# A nanobody against the helical face of a DUF309 protein

An arginine on a loop stands out from an otherwise helical site on the target, a DUF309 domain-containing protein from Nautiliaceae. Nearby, hydrophobic side chains and a histidine adjoin a run of glutamates.

Target sequence: MNEFEKYKQYIINGQYFEAHEVLEEVWQELRKTDDEIQWAYKGLINAAVAMELKKRKRKEEVYKMVWGNFEKYRKFYELSEEIKKTAEFAEKYKPF

Starting nanobody: EVQLVESGGGLVQAGGSLRLSCVASGIDDGFDSQAWYRQPPGNERDWVATITPRRIYYADSVKGRFTVSRDNAKNTLYLQMNSLEPEDTATYYCWDLFEQIWGQGTLVTVSS

In silico complex, binder last:
Amino acid sequence: MNEFEKYKQYIINGQYFEAHEVLEEVWQELRKTDDEIQWAYKGLINAAVAMELKKRKRKEEVYKMVWGNFEKYRKFYELSEEIKKTAEFAEKYKPF
Amino acid sequence: EVQLVESGGGLVQAGGSLRLSCVASGIDDGFDSQAWYRQPPGNERDWVATITPRRIYYADSVKGRFTVSRDNAKNTLYLQMNSLEPEDTATYYCWDLFEQIWGQGTLVTVSS
């Protein structure tokens, strides 16, 4: 099961912290490179973080701002069909 | 409300050491991912290091010289900086991945 399948499964289970972790590990290495796919990972991480912040009962303004960072990277979700589908999945869990 | 406050910056000679602290308040469940960044005068903010529950990551420019640690009982993130060089001169910021907030920063000046 690749990292995007794990991410989606964790989100289905309400395990948003774990969803962010699985992509975070890949992103920390990608950020050392010039590969623009790193921004797609960062966006998906931010979606999971926004979901987790709502679960932790943070103020709506906080997780709305973090979700805005998911939306900021929207053009990078077109870099692969798998990432595009993963972003569409995450959109269904928008925490507001 | 979550807040981050950095401290420990100052003037130090090249080759010297300095320890920075970042105290977090308003975080209840212990450990999240946090990072150190720095902004040299007239430049963009650069990533320095990240600590997650599982691993610590360092930028190549600081690896071997800087060490990140965390005291969960005090909600405090540390950056131990050794073998400082003038190029390390910057305002150092801590960053919380989940709350996506910055501290106000602490200035480190390394003189030759």

None of these binders was made or assayed, and structures and outcomes alike are predictions. Numbering is sequential along each chain, with no antibody scheme applied. Each variant was compared with the parent, the best design up to that point.

## 1. Q100I

Q100I, in CDR3, gave a predicted loss. Gln100 had hydrogen-bonded to the target's Asn46 and Asn69 and packed against Val66. Isoleucine cannot make such bonds, which may explain the loss, although the variant could not be placed reliably.

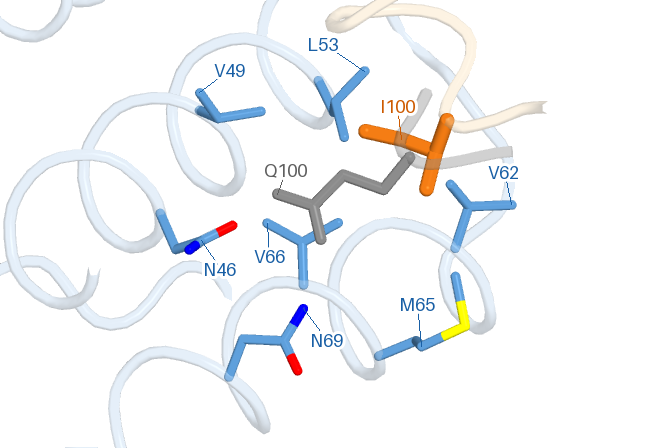
Q100I near the target's Asn46, Val66 and Asn69, with the old side chain gray, the new one orange and target residues blue. Dashes in these pictures mark polar contacts in a single prediction; the text follows the consensus of the predictions, so the two can differ.

## 2. F98V

With F98V, the nanobody was predicted to bind far more weakly. The CDR3 phenylalanine had lain against the target's Phe17, His20, Val49, Glu52 and Arg56. No dependable pose emerged with valine, which was probably too small to span that patch.

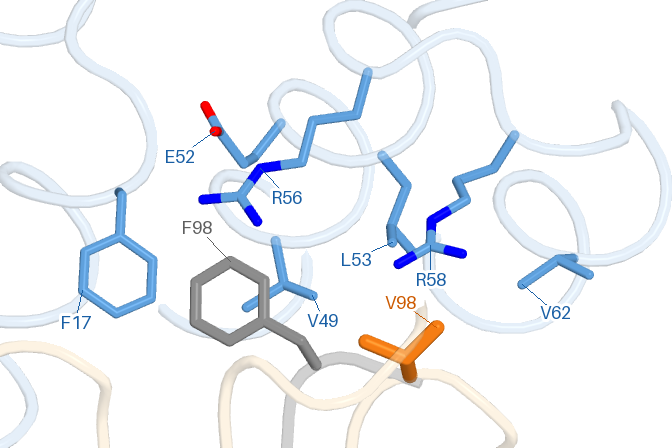
F98V among the target's Phe17, Val49, Glu52 and Arg56.

## 3. F98Y

F98Y left the prediction essentially unchanged. Tyrosine kept the ring's packing, reached the target's Leu53, and hydrogen-bonded to His20, with a backbone bond to Arg58. Elsewhere, gains such as a salt bridge from the binder's Asp60 to the target's Lys32 came with losses at the target's Gln28 and Arg31. The parent kept Phe98.

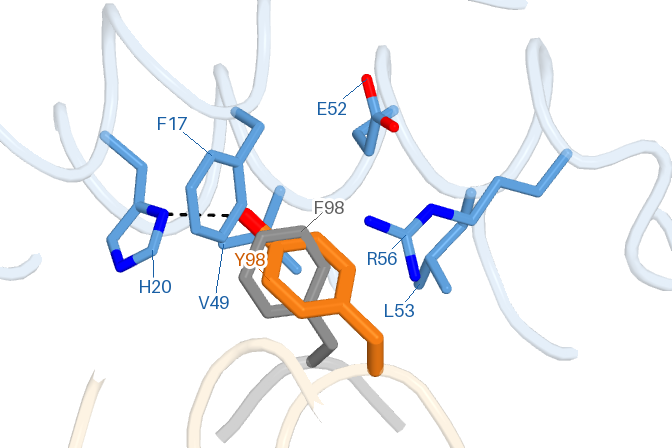
F98Y beside the target's Phe17, His20 and Leu53.

## 4. T50A

The CDR2 replacement T50A came out far behind in the prediction. Thr50 had packed against the target's Gln28, and with alanine the pose became uncertain. The smaller side chain may have left a gap or supported the loop less well.

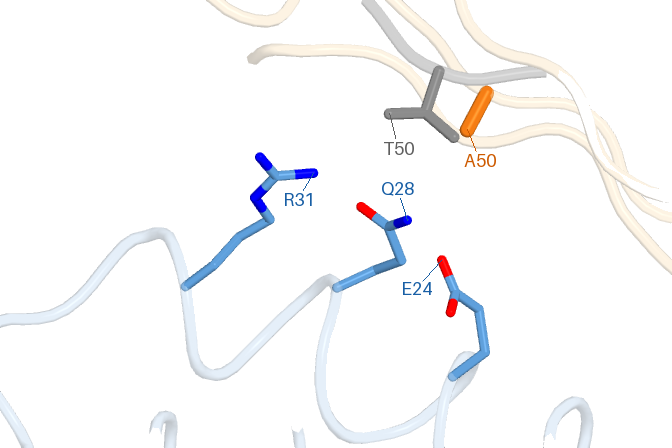
T50A near the target's Glu24, Gln28 and Arg31.

## 5. D29Y/Y57D

D29Y/Y57D was predicted to destabilize the complex severely, and gave no trustworthy pose. Asp29 in CDR1 had formed a salt bridge with the target's Arg56, while Tyr57 in CDR2 had rested on Gln28. Losing either could have mattered, as could bringing an aspartate near the target's glutamates.

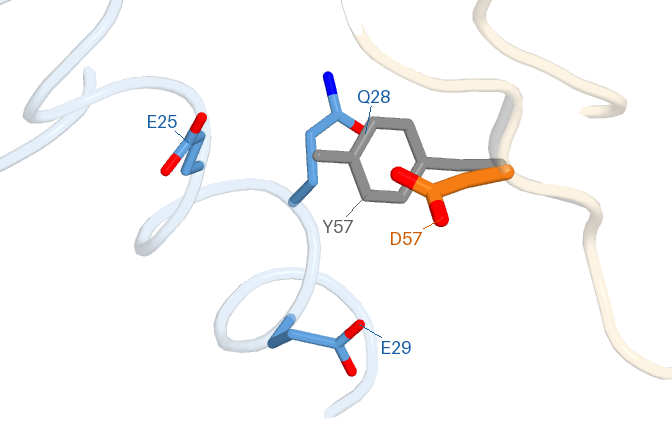
Y57D, laid onto the parent's pose, near the target's Glu25, Gln28 and Glu29.

## 6. D32T

A predicted gain followed D32T, in CDR1. Aspartate had formed a salt bridge with the target's Arg56, whereas threonine only grazed Phe17 and Arg56. The contacts do not explain the improvement, though a neutral residue may sit more comfortably beside the target's aromatic ring. This variant became the parent.

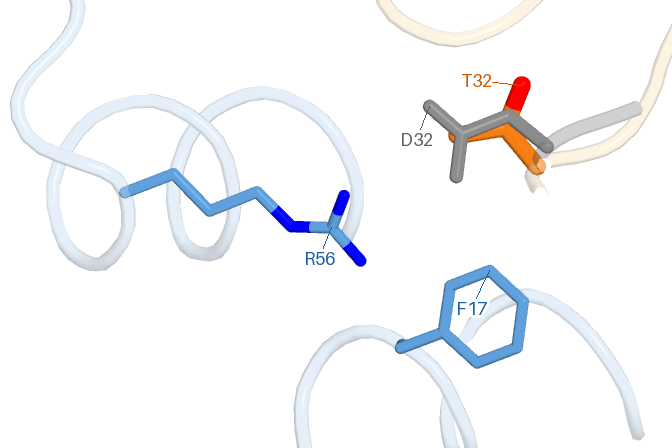
D32T beside the target's Phe17 and Arg56.

## 7. R54P

R54P was predicted to bind much worse. The CDR2 arginine had paired with the target's Glu25, while proline merely brushed Glu21. New contacts from the binder's Phe31 and Thr52 did not compensate. Removing a positive charge from this acidic stretch probably hurt, and proline may also have strained the loop.

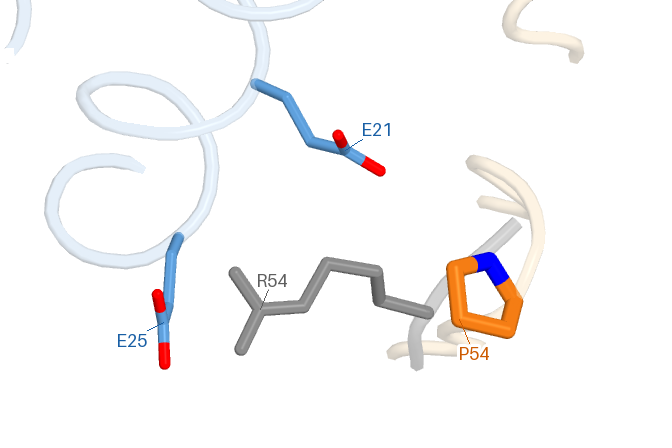
R54P opposite the target's Glu21 and Glu25.

## 8. S33Y/L97R

S33Y/L97R came out ahead in the prediction. In CDR1, Tyr33 preserved serine's hydrogen bond to the target's Glu24, packed against that residue and added a bond to Gln28. In CDR3, Leu97 had made only glancing contacts. Arg97 packed on the target's His20 and Val49, hydrogen-bonded to His20 and formed a salt bridge with Glu24.

Arginine's long stem and charged tip seem well matched to this partly hydrophobic, partly acidic surface, but the pair shares the credit. Both were carried forward, although the binder's Asp29 lost its bridge to the target's Arg56.

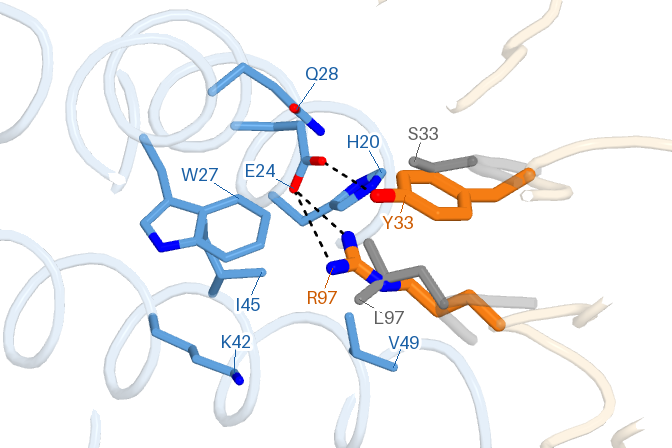
S33Y/L97R around the target's His20, Glu24, Gln28 and Val49.

## 9. F31Y/T32F/E99N

The triple replacement F31Y/T32F/E99N was predicted to bind more tightly. Phe31 had lacked a steady partner, but Tyr31 packed on the target's Phe17 and made a backbone hydrogen bond to Arg56. Phe32 only skimmed Phe17, giving up threonine's packing there and its bond to Arg56. Asn99 traded glutamate's salt bridge with the target's Arg58 for a hydrogen bond, and the binder's Phe98 gained a backbone bond to that same arginine. No single replacement can be credited, and all three entered the parent.

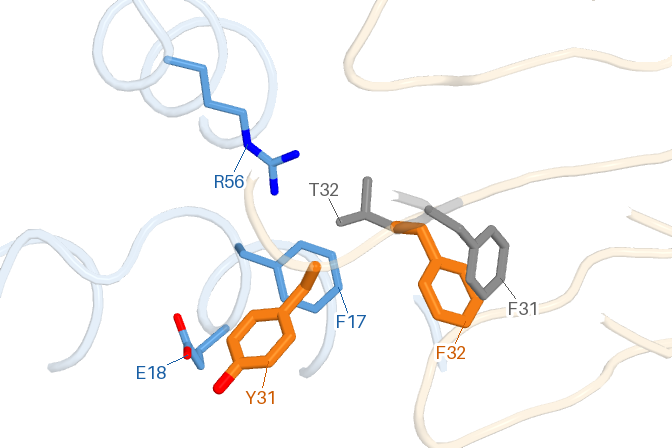
F31Y and T32F near the target's Phe17 and Arg56.

## 10. R97I

R97I brought a large predicted loss. Isoleucine could reproduce neither arginine's hydrogen bond to the target's His20 nor its salt bridge with Glu24, and the model found no convincing pose. Leucine had allowed one in earlier designs, so isoleucine's branching or the changed surroundings may also have contributed.

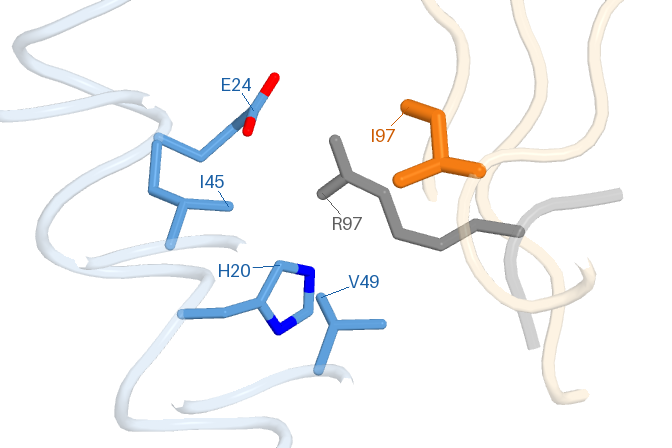
R97I near the target's His20, Glu24 and Val49.

## 11. P53L/R55K/F98W

P53L/R55K/F98W fell well behind in the prediction. Leu53 in CDR2, like proline, scarcely met the target's Phe17. Lys55 did not maintain arginine's salt bridge with Glu25. Trp98 kept most of phenylalanine's contacts, but both it and the binder's Gln100 lost touch with the target's Leu53. The broken bridge and the bulkier ring are both plausible causes.

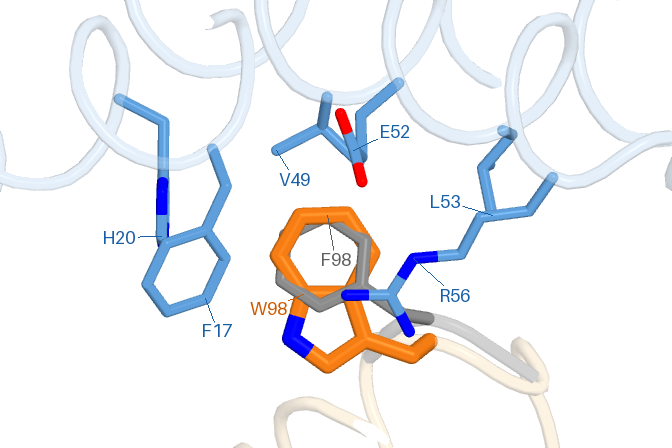
F98W among the target's Phe17, His20, Val49 and Leu53.

## 12. D29S/T50I/F98Y

D29S/T50I/F98Y was predicted to bind far worse, with no reliable placement. In the parent, Asp29 and Thr50 had only lightly touched the target's Arg56 and Gln28, respectively, while Phe98 was extensively packed. Since F98Y alone had been neutral in an earlier background, suspicion falls on the other two. Position 50 had also fared badly as alanine, hinting at a specific need for threonine.

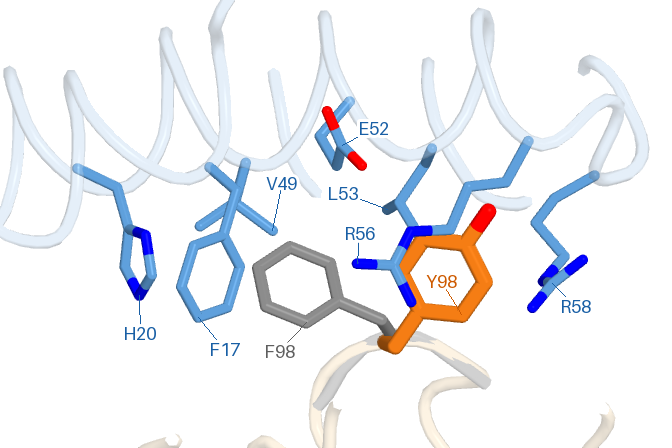
F98Y, laid onto the parent's pose, near the target's Phe17, His20 and Arg58.

## 13. R97E

Reversing a charge with R97E was predicted to destabilize the complex greatly. Glutamate sat close to the target's Glu24, formerly arginine's partner, and paired with Lys42 instead. The pose shifted, breaking the bonds from the binder's Tyr31, Tyr33 and Arg55 to the target's Arg56, Glu24 and Glu25, respectively. Repulsion from Glu24 probably drove the rearrangement.

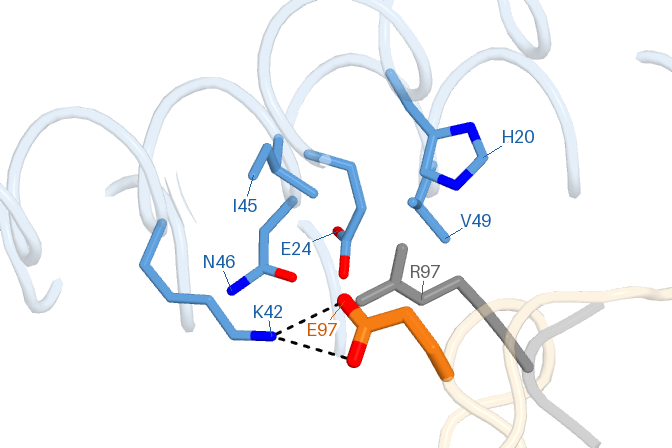
R97E near the target's His20, Glu24 and Lys42.

## 14. G30I/I56T

G30I/I56T made no appreciable difference to the prediction. Gly30 in CDR1 had grazed the target's Arg56, and isoleucine found no lasting contact. Position 56 in the binder's CDR2 had no steady partner as either residue. The parent was retained.

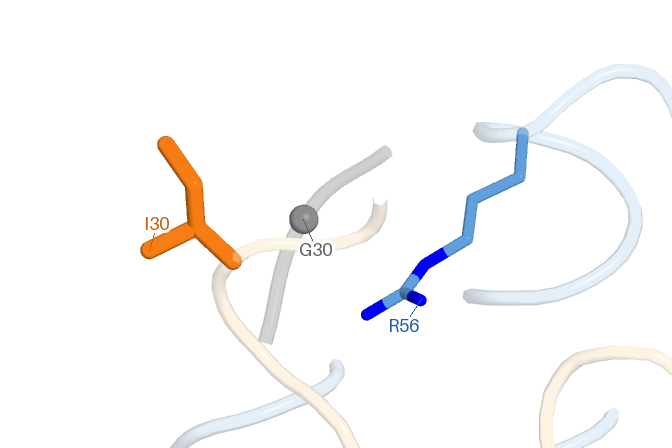
G30I near the target's Arg56.

## 15. G30E

G30E was predicted to stabilize the complex and became the parent. Glutamate made no steady contact where glycine had brushed the target's Arg56, so direct contacts do not account for the gain. Longer-range attraction to the target's arginines is a possibility, and would fit the lack of benefit from the variant carrying isoleucine here.

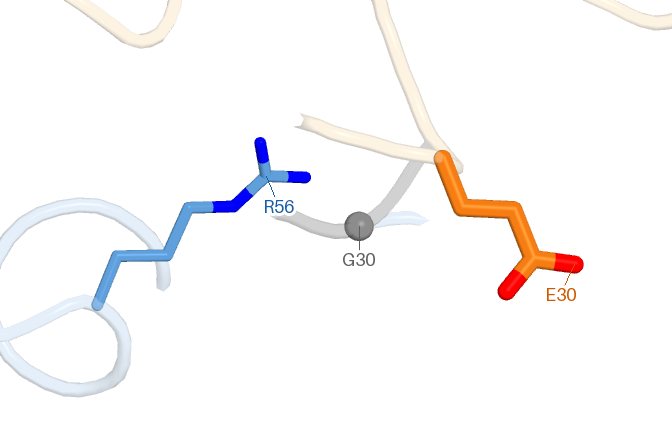
G30E near the target's Arg56.

## 16. F32I/Y33F

For F32I/Y33F, the predicted loss was large. Ile32 remained as marginal against the target's Phe17 as phenylalanine had been. Phe33 still packed on Glu24 but could not hydrogen-bond to it, and the binder's Arg54 lost its salt bridge with the target's Glu21. The missing hydroxyl is the likelier cause, though it was not tested alone.

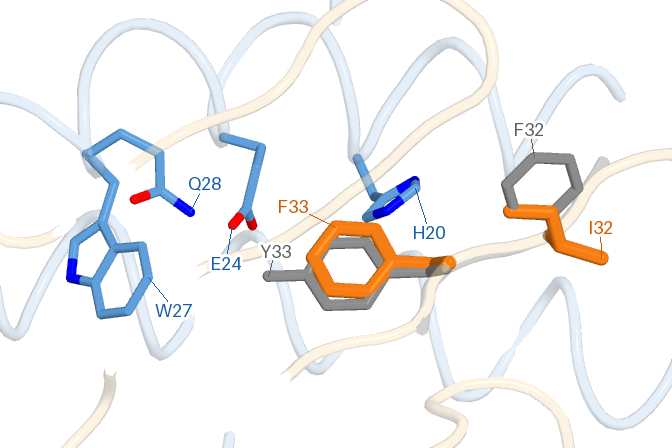
F32I/Y33F near the target's His20, Glu24 and Gln28.

## The resulting design

The best design was variant 15, carrying G30E/F31Y/D32F/S33Y/L97R/E99N relative to the start. It was predicted to bind far better than the starting nanobody, with a confidently modelled interface.

Final nanobody: EVQLVESGGGLVQAGGSLRLSCVASGIDDEYFYQAWYRQPPGNERDWVATITPRRIYYADSVKGRFTVSRDNAKNTLYLQMNSLEPEDTATYYCWDRFNQIWGQGTLVTVSS

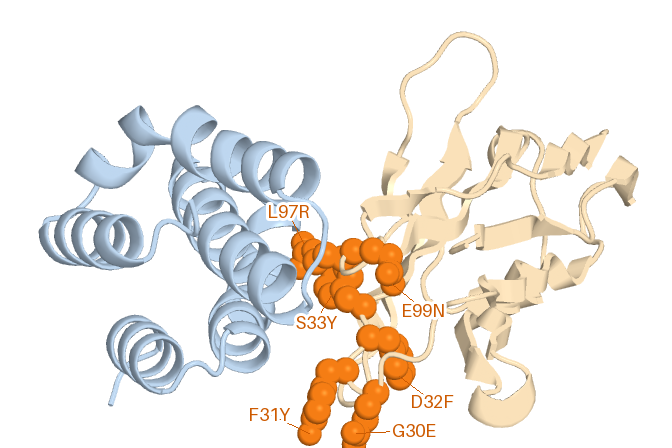
The final complex, with the target pale blue, the binder pale orange and side chains that differ from the start as orange spheres.

## What this target wants

The predictions favor phenylalanine or tyrosine at binder position 98, against the target's Phe17, His20 and Val49. Beside it, they favor arginine at 97 and tyrosine at 33, both engaging the target's Glu24. The binder's Arg54 and Arg55 complement Glu21 and Glu25 on the same acidic helix.

Toward the target's Arg56 and Arg58, the favored design presents acidic and polar residues: Asp29 bridges both arginines, Glu30 lies nearby, and Asn99 hydrogen-bonds to Arg58. Its Tyr31 covers the target's Phe17, and its Tyr57 rests on Gln28. Thr50 and Gln100 appear worth keeping.

The predictions argue against a small side chain at 98 or 50, isoleucine at 97 or 100, an acid at 97 and proline at 54. Less certainly, because they came with other replacements, they discourage tryptophan at 98, lysine at 55 and removing the hydroxyl at 33.